# A minibinder for an Actinomycetota thiamine-binding protein domain-containing protein

Target: MPGHNRDELTAELKITPSPRAEQPPQAQVEAVMRAAGEAGPAAHEAGPDSVVLSGGREEVLDAARRVTEAALDAGAKTVEVRVEAQEESGRFGEAGGRRGSP

Starting binder: SEELFEVAFRLVDILLDIVPGRPPVKVEFKGNGGNRPFKLKVPKGTPKEDLKKIIAEMYDAVKENEDAKSVTLKLTVED

Predicted complex (target, then binder):
């Protein structure tokens, strides 16, 4: 079954660790990366403090929630979530068009 | 695009489930392709209904920028 890519999302989560938190900044980042790896969607580091989640819409949104929660629980100062929704790639072509006929 | 706005609204709604009971956070919302940032403070214990009103105002602001291709939500913990 080709074409299982409707409603795919890419979300990038970036945190700013807090030096005032109980856990040191390195541990805050590690908690976020661990949560991303356990959340289900494909996850990869996009920078020292950021991770990109890719997959189906609901999976990515649920993972973003879990990673954000982990970041706040670890004591991060900021969490930034950028979401980019893909435009529908299966636009109707003119070949599939039909005139409306009342 | 309306799909992007729907995703943004759902993301904010999900994040609002995790904010209560934690230190107050500032929420910033921005759509790419337009520059209508606004800031709201989410004090501890803020009712979800009040936050939903603020989100509706965010939606209206972003709608003026119909070419947005991404949305960014930023939570900043306030001391």
């Amino acid at each position: 079954m080709p074409g299982h890519n409707r409603d795919e999302l890419t979300a990038e989560l970036k945190i700013t660790p807090s030096p005032r938190a109980e856990q040191p900044p390195q541990a805050q980042v590690e908690a976020v990366m661990r949560a991303a790896g356990e959340a289900g969607p494909a996850a990869h580091e996009a920078g020292p403090d950021s991770v990109v989640l890719s997959g189906g819409r609901e999976e990515v949104l649920d993972a973003a929630r879990r990673v954000t929660e982990a970041a706040l629980d670890a004591g991060a100062k900021t969490v930034e979530v950028r979401v980019e929704a893909q435009e529908e790639s299966g636009r109707f072509g003119e070949a599939g068009g039909r005139r409306g006929s009342p | 695009s309306e799909e992007l706005f729907e995703v943004a609204f759902r993301l904010v709604d999900i994040l609002l489930d995790i904010v209560p009971g934690r230190p107050p956070v500032k929420v910033e919302f921005k759509g790419n392709g337009g520059n209508r940032p606004f800031k709201l403070k989410v004090p501890k214990g803020t009712p979800k209904e009040d936050l939903k009103k603020i989100i509706a105002e965010m939606y209206d602001a972003v709608k003026e920028n119909e070419d947005a291709k991404s949305v960014t939500l930023k939570l900043t913990v306030e001391d």

All structures and outcomes here come from computer prediction, and none has been confirmed by experiment.

## The first helix and the third strand

Q: What happens when the binder's first helix takes E6A and I18A?

A: The mutant scores level with the starting design, which remains the incumbent. E6 loses its salt bridge to target R57, and A18 keeps touching target T68 and E69 but no longer reaches R65. Neither lost contact seems essential.

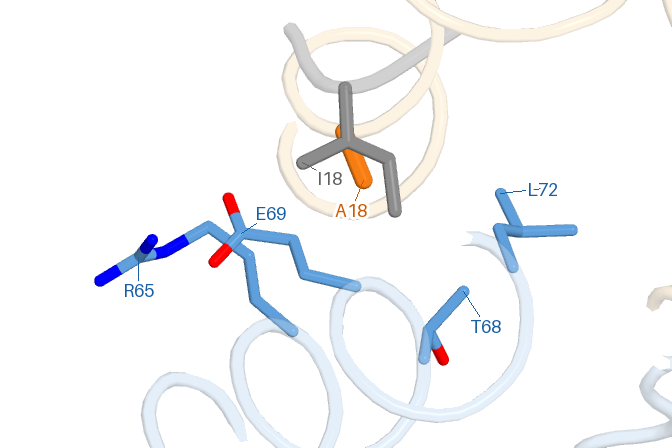
I18A beside target R65, T68, E69 and L72, with the old side chain gray, the new one orange and target residues blue. Here and below, any dashes link polar atoms that lie close in one sampled model; only those that persist from model to model count as bonds in the text.

Q: How does the binder fare with L4I in the helix and V71Q in the third strand?

A: The modelled interaction is about the same, so neither change is kept. I4 adds target V83 and E84 to leucine's contact with A85. Q71 retains the hydrogen bond to target V83, which runs between backbones and needs no particular side chain.

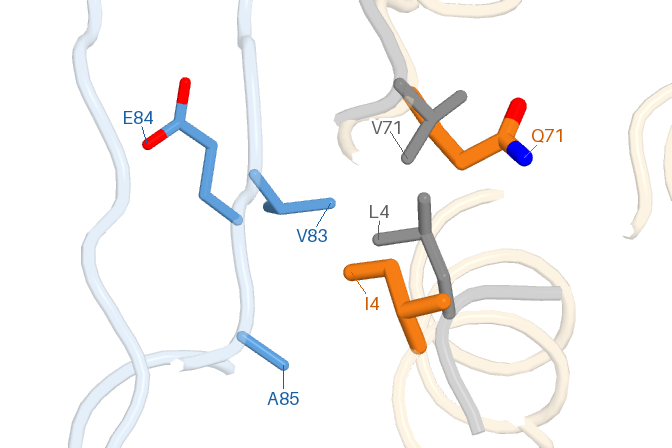
L4I and V71Q with target V83, E84 and A85.

Q: What about E6Q alone?

A: It ties with the incumbent and is set aside. Uncharged glutamine gives up the salt bridge and only grazes target R57, while binder D17 pairs with target R65. Again, the charge at position 6 looks dispensable.

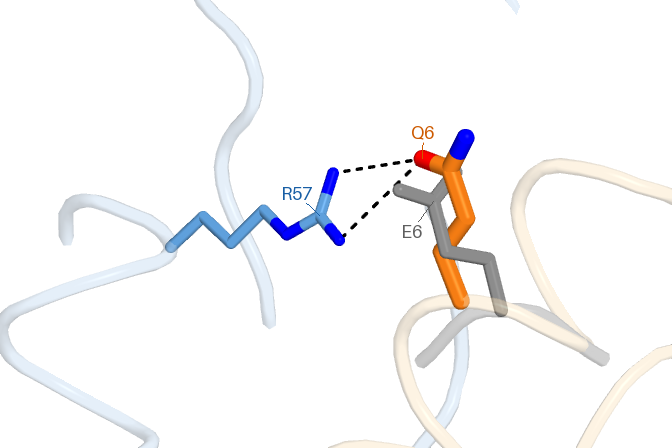
E6Q with target R57.

Q: What follows from R10Q in the helix and V77N in the strand?

A: Predicted binding hardly moves, and the incumbent stays. Q10 still rests on target L61, but loses both arginine's salt bridge to E58 and its like-charge encounter with R57. N77 stops packing against target K77 yet keeps their backbone pairing.

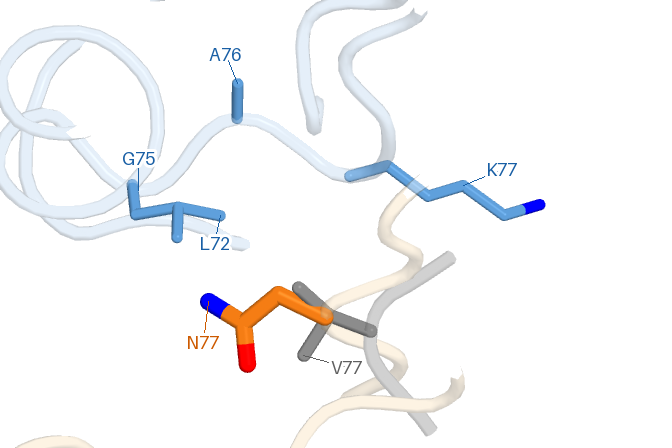
V77N with target L72, G75, A76 and K77.

Q: How do the helix changes E6K and L11R turn out?

A: They leave the score about even and are not adopted. Neither new residue holds a steady contact, whereas L11 lay against target L61 and V81, a greasy surface ill suited to a charge. The binder shifts, bringing its K48, K52 and I55 onto the target's helix, so the similar score describes a different arrangement.

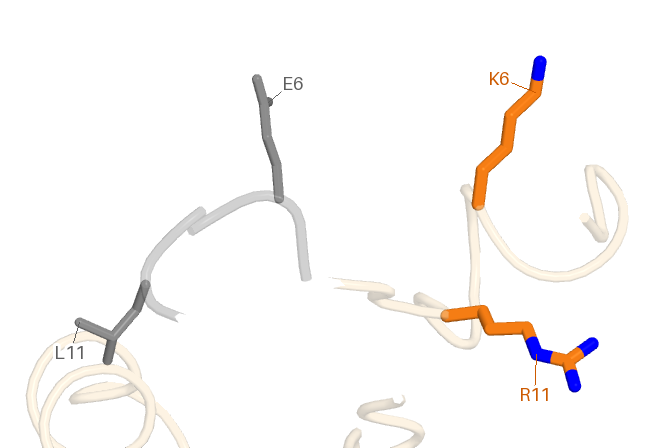
L11R and E6K, with the old binder laid onto the new pose and no target residue near enough to draw.

Q: And R10Q by itself?

A: This too is computed to be neutral and is not kept. Contact with target L61 survives. Losing attraction to target E58 may be offset by losing repulsion from R57.

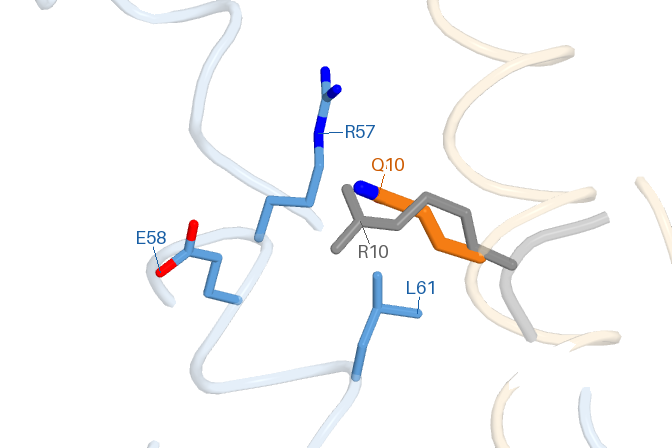
R10Q with target R57, E58 and L61.

Q: What does L15T do, further along the helix?

A: The mutant scores alongside the incumbent, which stays. Smaller, more polar threonine loses leucine's contact with target T68, and the pose shifts. Binder V7 leaves target L9 and V83, while binder I55 settles on R65, T68 and E69, perhaps compensating.

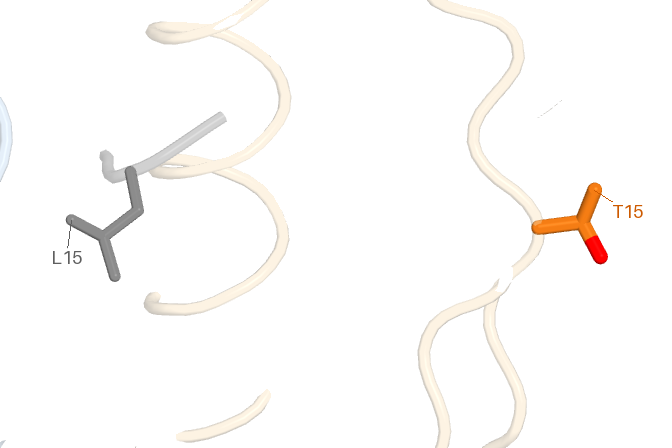
L15T, with the old binder laid onto the new pose and no target residue near enough to draw.

## Around the nonpolar contacts

Q: What comes of F9K in the helix and L75I in the strand?

A: The modelled interaction gets stronger, and this mutant becomes the incumbent. Position 9 has no steady target contact before or after, and I75 keeps the backbone bond to target V79. Isoleucine's branched side chain generally suits strands, but the contacts do not explain the gain, and neither change can claim it alone.

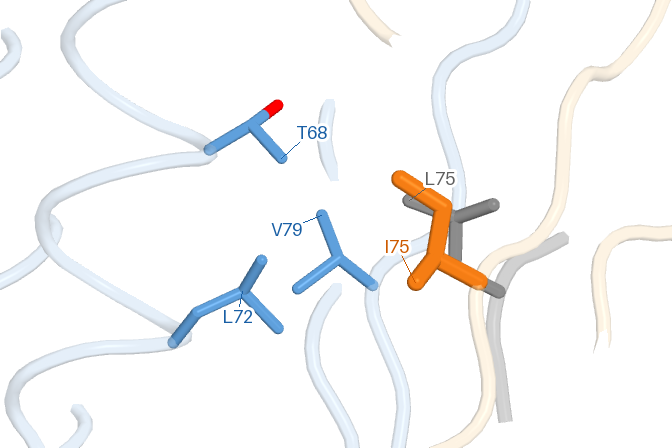
L75I with target T68, L72 and V79.

Q: Where does E3L, at the start of the helix, leave the design?

A: It is on a par with the incumbent by the score, and is dropped. Glutamate only brushed target R57, while leucine lies against R57 and A85. More contact here brings no predicted benefit.

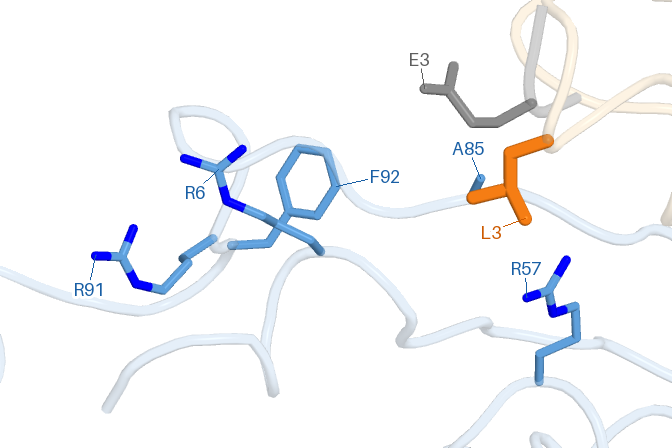
E3L with nearby target residues, including R57 and A85.

Q: What is the effect of L11G in the helix with I75V in the strand?

A: The mutant scores below the incumbent and is discarded. Glycine loses leucine's packing on target V81, while V75 keeps its backbone bond to V79 and touches L72. The pose shifts, and binder V7 loses its contacts. Glycine may loosen the helix, but I75V could contribute, and lost packing alone is a doubtful explanation because the L11R mutant held its score.

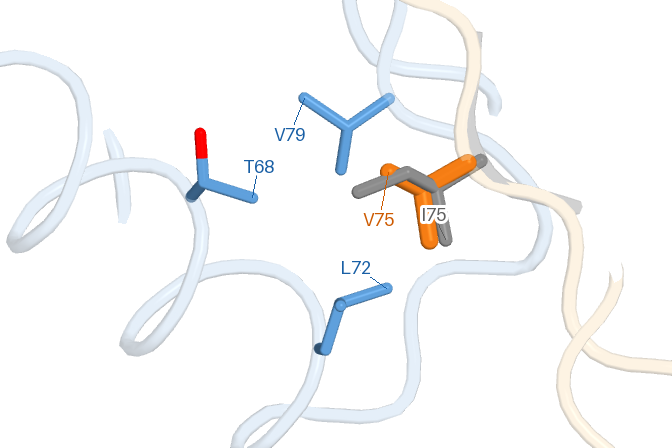
I75V with target T68, L72 and V79.

Q: How about I18V in the helix and K30R in the first strand?

A: The pair is computed to be favorable, and both changes join the incumbent. V18 keeps isoleucine's contacts with target T68 and E69 and adds L72, whereas position 30 has no steady contact either way. Valine may fit this patch of the target's helix better, though it is never tested separately.

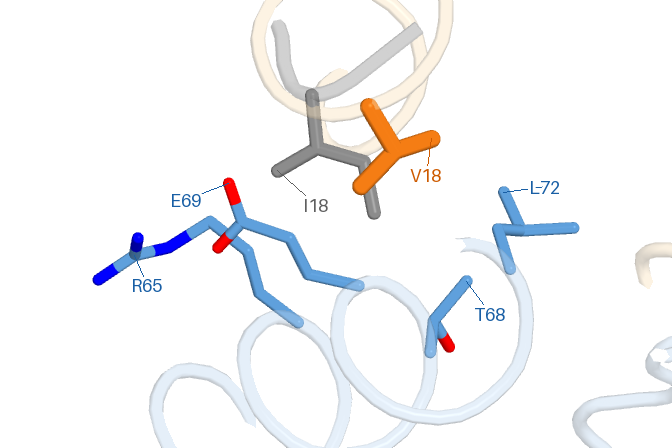
I18V with target R65, T68, E69 and L72.

## The loops and the residues along the target's strand

Q: What results from K69N, in the loop before the third strand, and L73M within that strand?

A: The mutant is predicted to bind more weakly, so the incumbent stands. Both residues keep their backbone bonds, N69 to target A85 and M73 to V81. Elsewhere, binder D17 loses its salt bridge to target R65, and binder V7 leaves R57. Flexible methionine may support the strand less well, but the cause is unresolved.

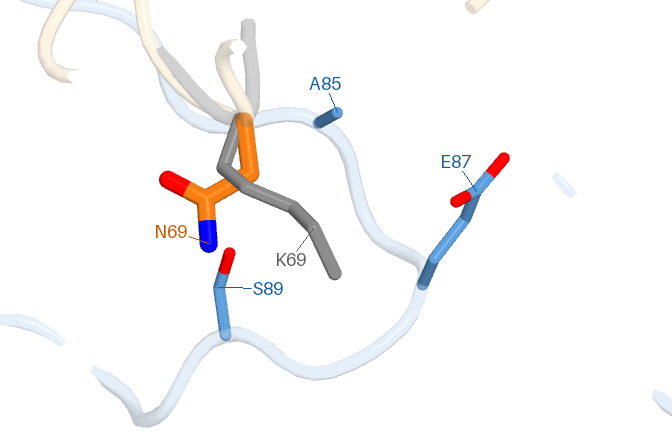
K69N with target A85, E87 and S89.

Q: What do the loop changes R22H and K69R bring?

A: The modelled interaction gets much weaker, and both are rejected. H22 still touches target L72 but loses arginine's salt bridge to D73, while R69 keeps the backbone bond to A85. Histidine is shorter and mostly uncharged, so the missing bridge is a plausible cause, though K69R may share responsibility.

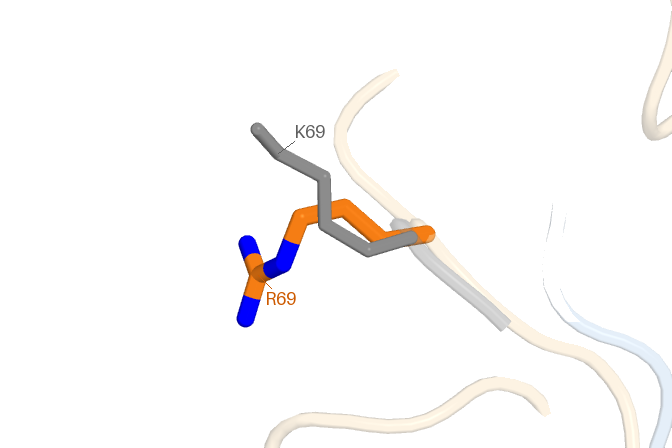
K69R, with the old binder laid onto the new pose and no target residue near enough to draw.

Q: How does the design respond to L11I in the helix and L73T in the strand?

A: It scores far below the incumbent, which is retained. I11 still meets target V81 and V83, and T73 still bonds to the backbone of V81, although binder V18 loses target T68 and L72. The changed residues' contacts do not account for the drop. Side chains that branch close to the backbone might disturb how the binder's helix and strand fit together.

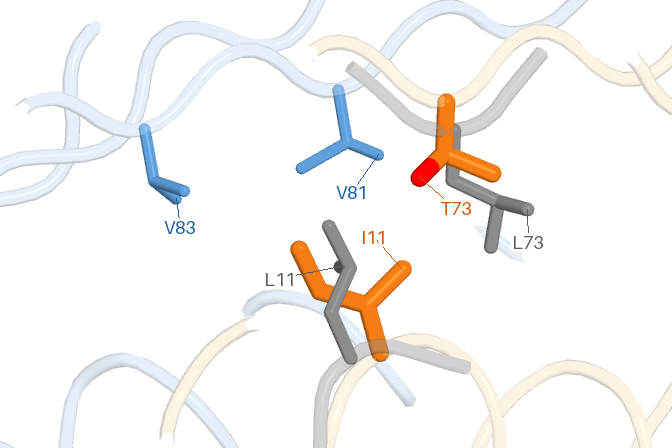
L11I and L73T with target V81 and V83.

Q: What happens with R22I in the loop and L73F in the strand?

A: The mutant is far inferior by the score and is not carried forward. I22 loses both target L72 and the salt bridge to D73. F73 keeps its backbone bond and adds packing on target V81, but the pose shifts and binder V7 loses its contacts. The missing charge, the bulky ring or both could be responsible.

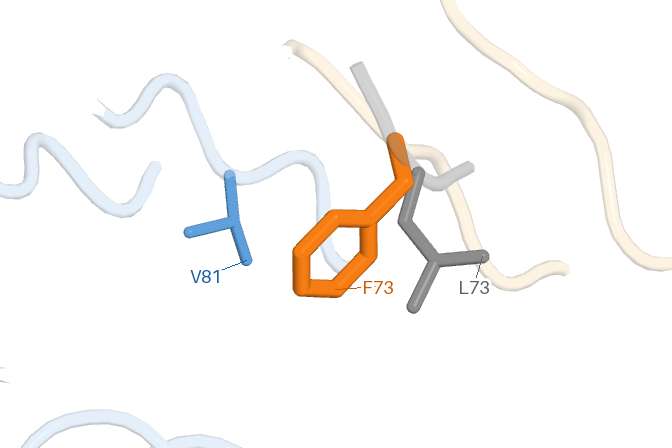
L73F with target V81, the old binder laid onto the new pose.

Q: What does L4M do near the helix's start?

A: It is predicted to bind more tightly and becomes the incumbent. Methionine stays on target A85 but gives up leucine's contact with V83, and binder K74 loses its salt bridge to target E80. The gain belongs to this change, yet the contacts do not explain it. An unbranched chain may settle more easily here than leucine or isoleucine.

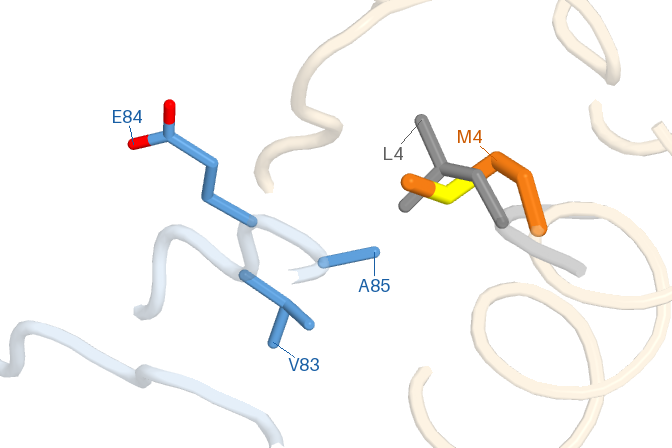
L4M with target V83, E84 and A85.

## What this target wants

The best design carries L4M, F9K, I18V, K30R and L75I. It scores far above the starting design, and its interface is predicted with confidence.

Final binder: SEEMFEVAKRLVDILLDVVPGRPPVKVEFRGNGGNRPFKLKVPKGTPKEDLKKIIAEMYDAVKENEDAKSVTLKITVED

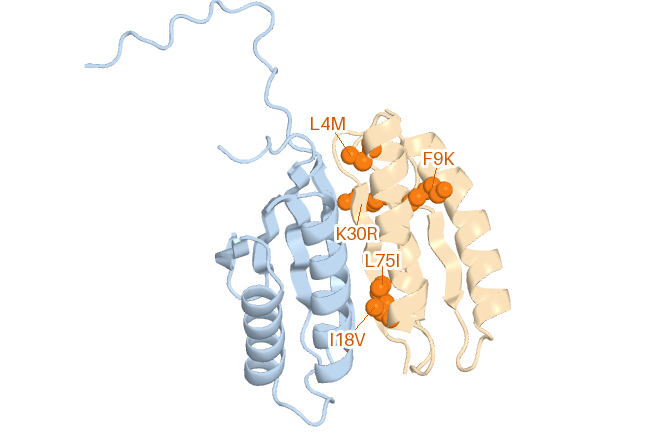
The final complex, with the target pale blue, the binder pale orange and side chains that differ from the start as orange spheres.

The predictions favor a binder strand whose V71, L73, I75 and V77 pair backbone to backbone with target V83, V81, V79 and K77. Beside it they favor a helix with a nonpolar face: methionine at 4 on target A85, V7 and L11 around target V83, I14 on A64 and R65, and valine at 18 on T68, E69 and L72.

At the edge, they favor arginine at binder position 22, reaching target D73. Binder R10 and D17 also form salt bridges, with target E58 and R65, though the charges at binder positions 3, 6 and 10 can each go with little computed effect.

The predictions argue against replacing binder R22, K69 or L73, and against glycine or isoleucine at 11, although all of that evidence comes from paired changes. Extra contacts alone are a poor guide, and a level score can conceal a shifted pose.